The starting design was a 72-residue minibinder that lay with its first helix against a largely helical face of a TY-Chap central domain-containing protein from Propionibacteriales. Every structure and outcome described here was a prediction, with no binding measurement behind it.

Target sequence: MNKQAEWLTAYVEKCMKEGWGGSMEAPNCFGDIVSFRSGTTECTVRAEDDWPMMVRVMATAVQDARLSLKLLREINEINSSSRVANVWWNDGSVVVECSLFAEAVDGSSLSSACWHVSQVANDIGIGFAAMYDGSTPYAPYTSDSEEAA

Starting binder sequence: MSPRLLLRRRMGEALRTLMANGVTPEEQKEYFMPLTIPEVEEEVNEVLGAADDPEAIERIIEEIRRAIAARR

On the binder's first helix, R4, R8 and R9 formed salt bridges with target E77, E74 and D123, respectively, while L5, M11, L15, R16 and M19 covered a mostly nonpolar strip running from target V120 to P140. Binder K29 and M33 on the second helix, L35 in the following loop, and I37 and V40 on the third helix met the target around K70, M131 and D133. Each step made one or two replacements in the parent sequence, the best design up to that point, and was judged against it.

The first step, L5F, was predicted to be severely damaging. Binder L5 had rested on target V120, and with phenylalanine there the complex had no reliable pose. The rigid ring may have fitted poorly where a branched aliphatic side chain had sat.

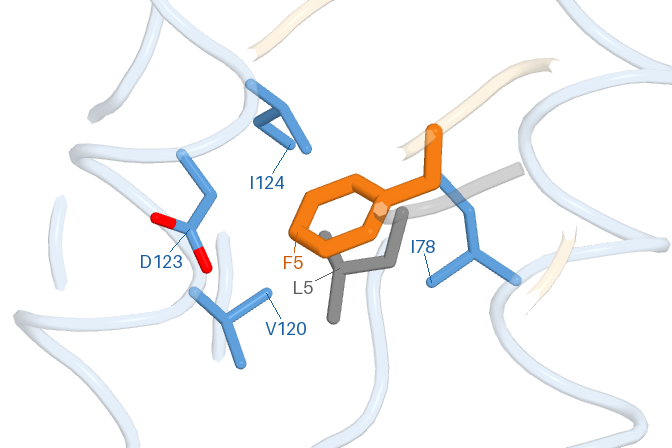
L5F overlaid on the parent pose near target I78, V120, D123 and I124, with the old side chain gray, the new one orange and target residues blue. These views use one predicted model apiece and draw its polar contacts as dashes; the text goes by what most predictions agree on, which may be fewer bonds.

G12L and A20N, made together in the first helix, were also predicted to be very damaging. Binder G12 had only grazed target I126, and A20 had made no lasting contact. The variant could not be placed with confidence. Leucine might have crowded the space left by glycine, but neither replacement was tested alone.

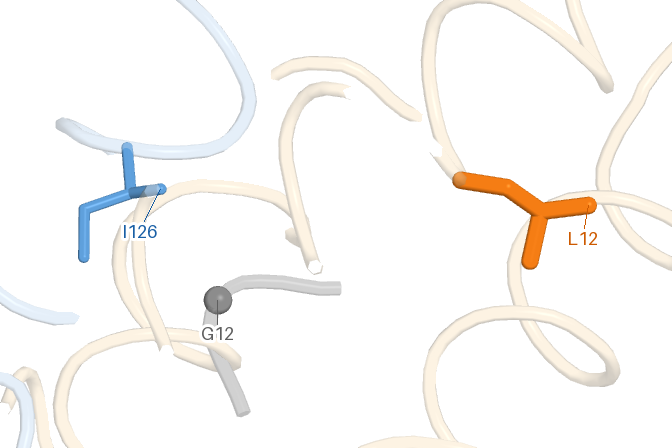
G12L superimposed on the parent pose beside target I126.

For M33A, the prediction was damaging, though less drastically so. The methionine, on the binder's second helix, had packed against target M131 and D133. Alanine made a backbone hydrogen bond to target K70 but reached neither former partner, suggesting that the longer side chain had supplied useful packing.

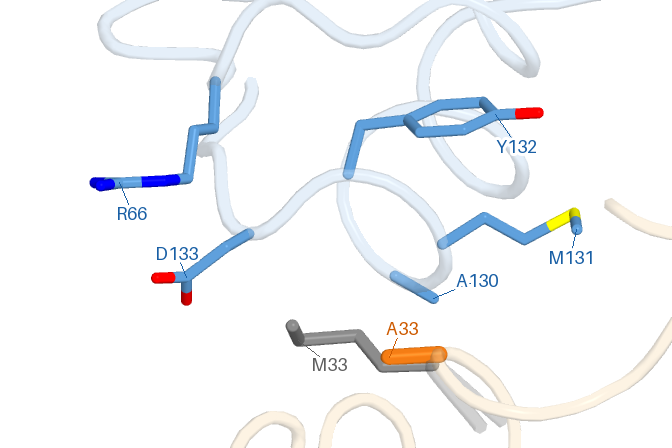
M33A with target R66, A130, M131, Y132 and D133.

Combining Q28H with I37P was predicted to be heavily damaging. Binder Q28 had scarcely reached target A130, whereas I37 had lain against target K70 and E74. No dependable pose emerged. Proline lacks an amide hydrogen and restricts the backbone, so it may have disturbed the third helix, although the histidine could also have contributed.

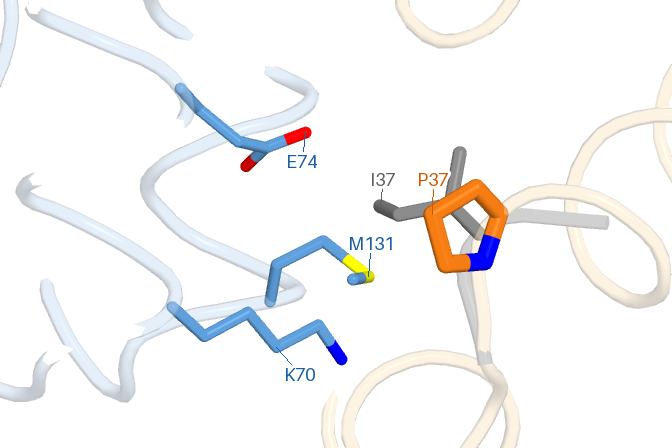
I37P laid onto the parent pose near target K70, E74 and M131.

R16H was predicted to be strongly damaging. Binder R16 had packed on target I126, as the hydrocarbon stem of arginine readily can, and the histidine variant had no well-defined placement. A short, stiff ring was perhaps unable to follow the same surface.

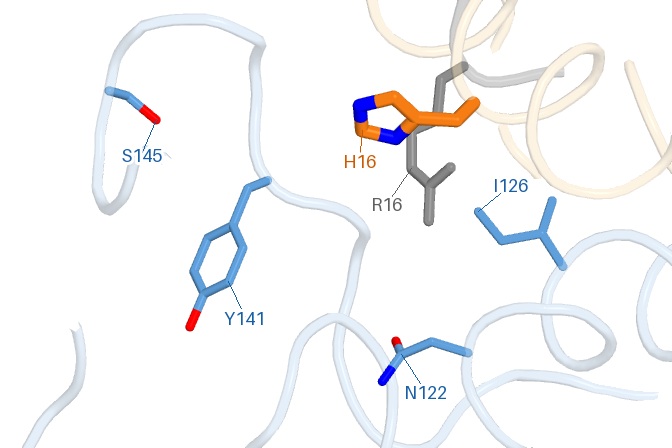
R16H with target N122, I126, Y141 and S145.

The pair L5M and M19K was likewise predicted to be highly damaging. These binder positions had anchored opposite ends of the first helix, on target V120 and P140, and the variant's position was left uncertain. Either the loss of leucine's branching or a new charge beside the nonpolar proline could have been responsible.

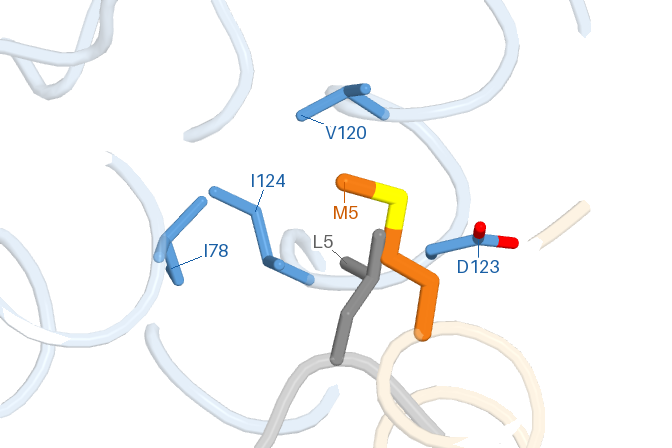
L5M with target I78, V120, D123 and I124.

L35I, a change between isomers, was predicted to be severely damaging. Binder L35 had hydrogen-bonded to target K70 through its backbone, so the contacts did not explain why the variant lacked a credible pose. Isoleucine branches closer to the main chain and might have altered the shape of the loop.

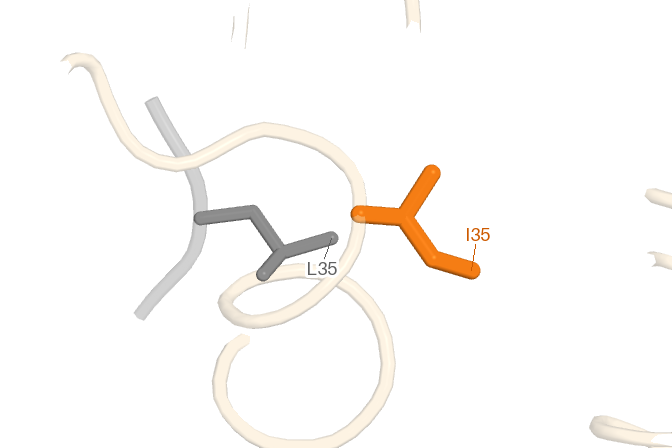
L35I overlaid on the parent pose, with no target residue near enough to be drawn.

L15E with V40A gave a very damaging prediction. Binder L15 had packed on target I126 and binder V40 on target M131, and no trustworthy arrangement was found without them. A carboxylate beside isoleucine and a shortened side chain beside methionine were both plausible liabilities, but their effects could not be separated.

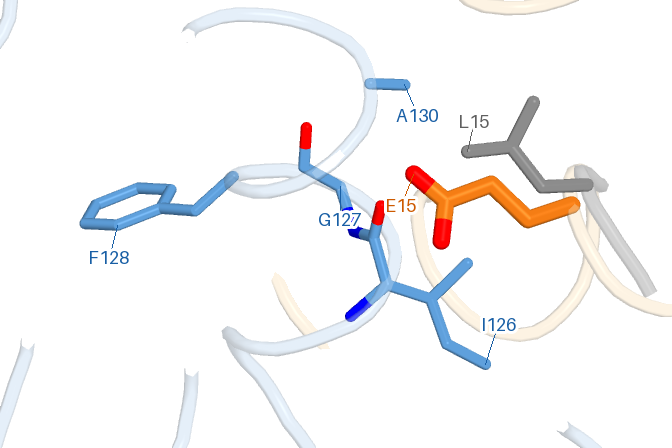
L15E superimposed on the parent pose near target I126, G127, F128 and A130.

The next step joined R8K to R9F and was predicted to be strongly damaging. Binder R8 had paired with target E74 while lying across I124 and F128, and binder R9 had held target D123 through packing, a salt bridge and a backbone hydrogen bond. The variant had no settled pose. Lysine preserved the charge but lost the flat guanidinium group, and phenylalanine could not form a salt bridge, so either might have mattered.

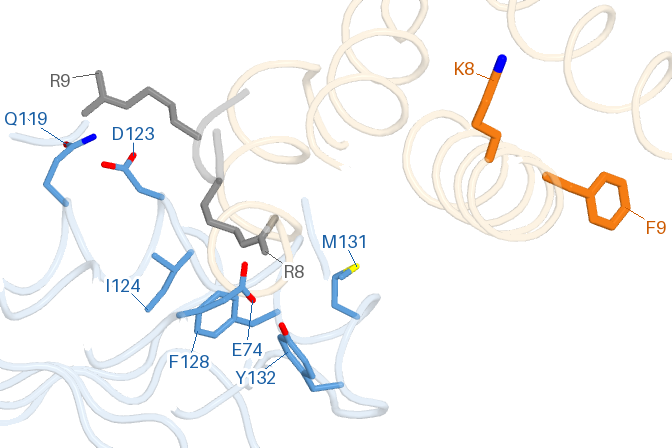
R8K and R9F laid onto the parent pose near target E74, Q119, D123, I124, F128, M131 and Y132.

L15I was predicted to be damaging, even though isoleucine packed on target I126 just as leucine had. The contacts therefore offered no explanation. Isoleucine's different shape, or its lower preference for helices, may have been the cause.

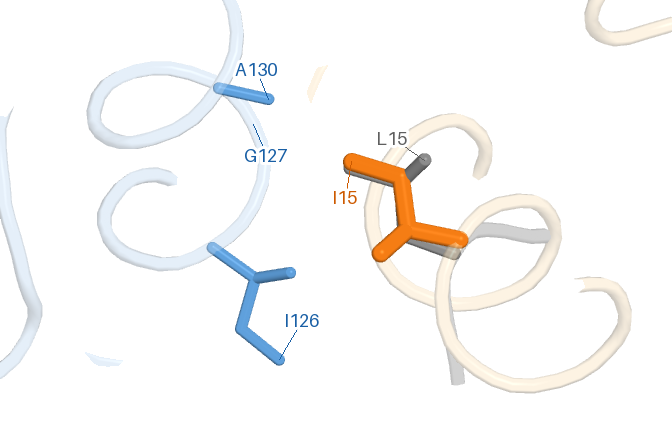
L15I with target I126, G127 and A130.

Together, M11F and R16Q were predicted to be advantageous, and both entered the parent sequence. The partners were unchanged: binder F11 packed on target G127 and M131, and binder Q16 on target I126. Glycine leaves a flat patch on a helix that a phenyl ring may cover well, and glutamine keeps a flexible stem without arginine's charge. The gain could not be assigned to either replacement alone.

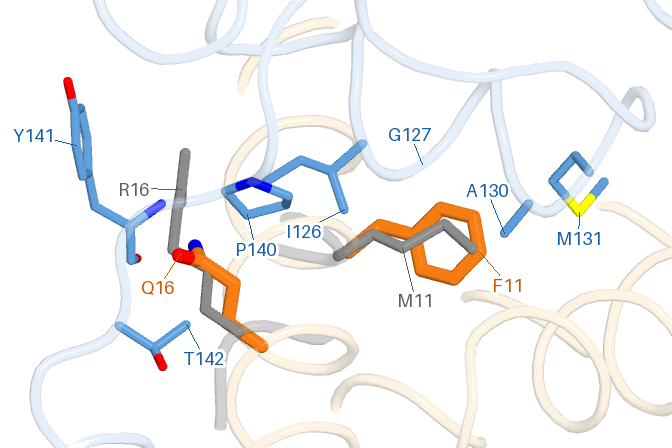
R16Q and M11F with target I126, G127, A130, M131, P140, Y141 and T142.

In this new parent sequence, L15S with K29T was predicted to be highly damaging. Besides the contact of binder L15 with target I126, the pair disturbed binder K29, which had packed on target A130 and D133, formed a salt bridge with D133 and hydrogen-bonded to the backbone of G134. The variant could not be positioned reliably, perhaps because both short, polar side chains fell short of their partners.

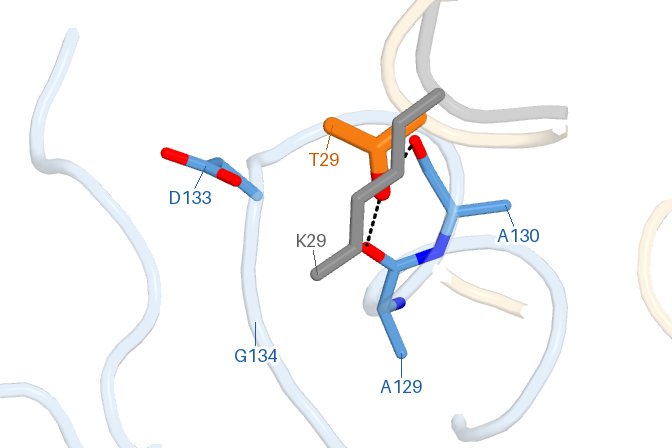
K29T with target A129, A130, D133 and G134.

F11W was predicted to be severely damaging. Tryptophan kept the contact with target M131 but lost that with G127. Elsewhere, binder K29 shifted its packing from target A130 and D133 to M131, and binder S2 lost a hydrogen bond to target S81. New contacts from binder Q16 to target P140 and binder F32 to target M131 did not compensate. The larger ring seemed to have displaced the binder.

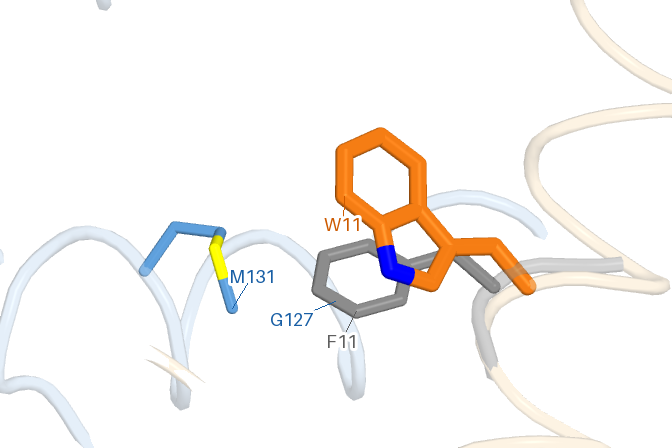
F11W with target G127 and M131.

Q16H, too, was predicted to be very damaging. Whereas glutamine had lain on target I126, histidine packed on target Y141 instead. Taken with R16H, this suggested that binder position 16 needed a flexible side chain able to stay against the isoleucine.

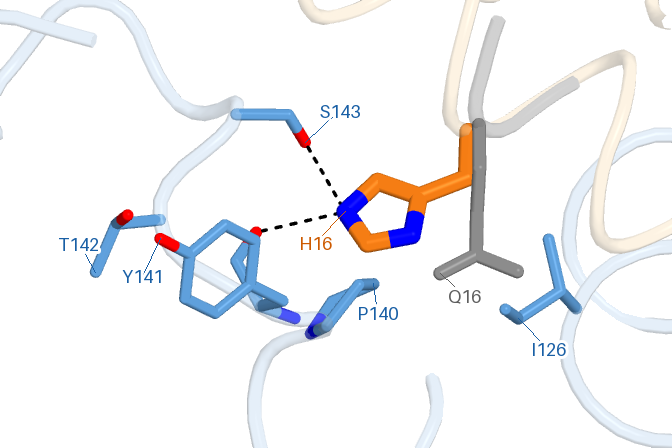
Q16H with target I126, P140, Y141, T142 and S143.

A20S and K29R were jointly predicted to be damaging. Binder position 20 still made no lasting contact. Arginine kept the salt bridge with target D133 and packed on M131, but its hydrogen bond went to the backbone of A130 instead of G134. Binder F32 and M33 gained contacts, while S2, R8 and L15 lost theirs with target S81, F128 and I126, respectively. The binder may have traded away a better fit along its first helix.

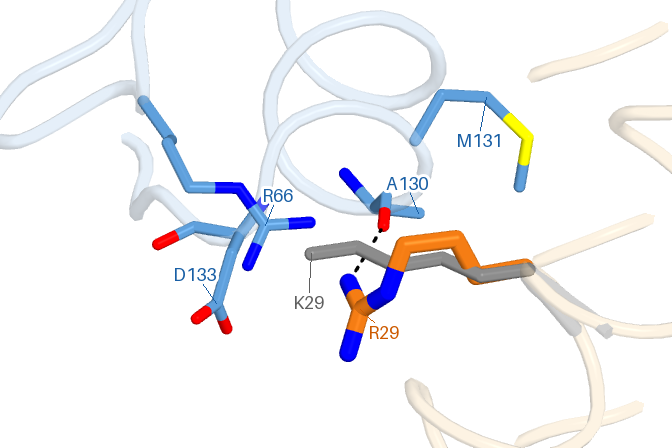
K29R with target R66, A130, M131 and D133, the parent binder being laid onto the new pose.

T36K was predicted to be heavily damaging. Binder T36, in the loop before the third helix, had only brushed target K70, and the variant found no convincing pose. The new lysine may have been repelled by the like charge of K70.

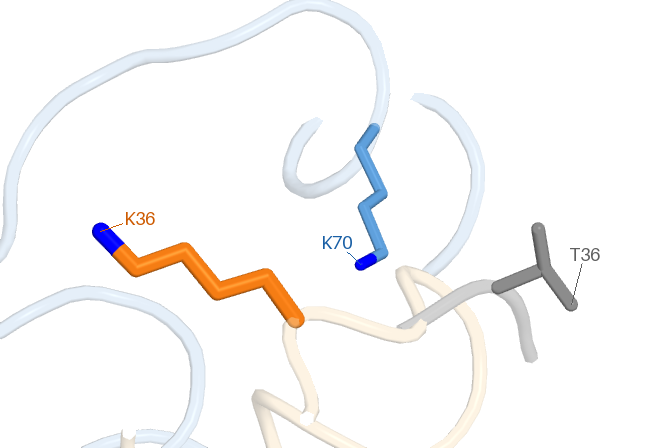
T36K overlaid on the parent pose beside target K70.

R8W was predicted to be strongly advantageous and was carried into the parent sequence. Like arginine, tryptophan packed on target E74, I124 and F128, but it also reached G127, M131 and Y132. A hydrogen bond to E74 replaced the salt bridge, and binder R4 now paired with that glutamate, although binder I37 lost its packing on target K70 and E74. The indole probably suited this site because it combined a broad nonpolar face with a hydrogen-bond donor.

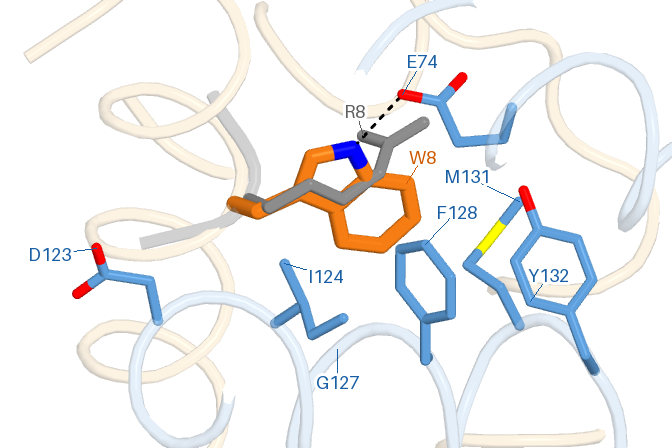
R8W with target E74, D123, I124, G127, F128, M131 and Y132.

A further step, W8F with M33T, was predicted to be damaging. Phenylalanine still packed on target E74, G127, F128 and M131, but lost I124, Y132 and the hydrogen bond to E74. Threonine gained a hydrogen bond to the backbone of target A130 but, like alanine earlier, gave up the packing on M131 and D133. Binder L5 and I37 newly touched target I78 and M131, respectively. Either smaller side chain could have caused the decline.

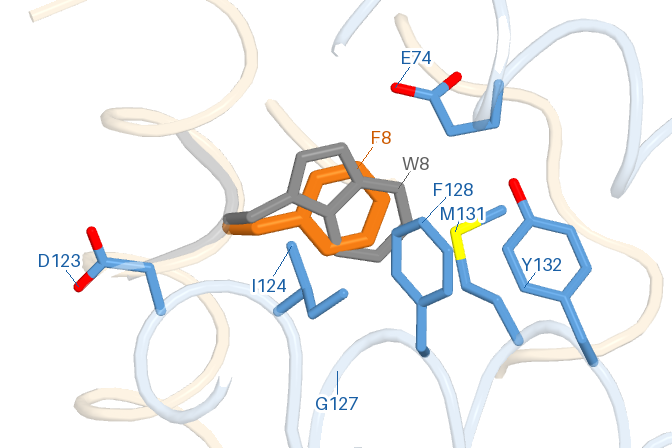
W8F with target E74, D123, I124, G127, F128, M131 and Y132.

The best design overall carried R8W, M11F and R16Q. It was predicted to be far better than the starting design, with a confidently modelled interface.

Final binder sequence: MSPRLLLWRRFGEALQTLMANGVTPEEQKEYFMPLTIPEVEEEVNEVLGAADDPEAIERIIEEIRRAIAARR

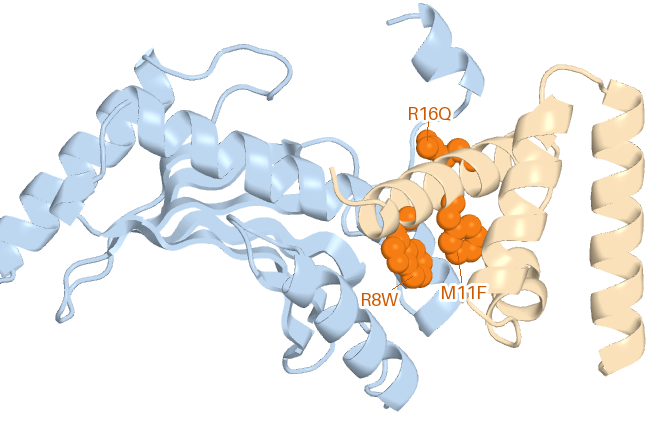
The whole final complex, with the target pale blue, the binder pale orange and the side chains that differ from the start as orange spheres.

Against this target, the predictions favored a binder helix laid along the nonpolar strip, with tryptophan at position 8 covering target I124, G127, F128, M131 and Y132 and hydrogen-bonding to E74. Beside it they favored phenylalanine at binder position 11, leucines at 5 and 15, a flexible side chain such as glutamine at 16, and methionine at 33 against target M131. The best design also kept binder M19 and V40 on target P140 and M131, and binder R4, R9 and K29 paired with target E74, D123 and D133, though none of these was tested singly. The predictions disfavored larger rings at binder positions 5 and 11, histidine at 16, isoleucine at 15 or 35, a short side chain at 33, and lysine at 36 beside target K70.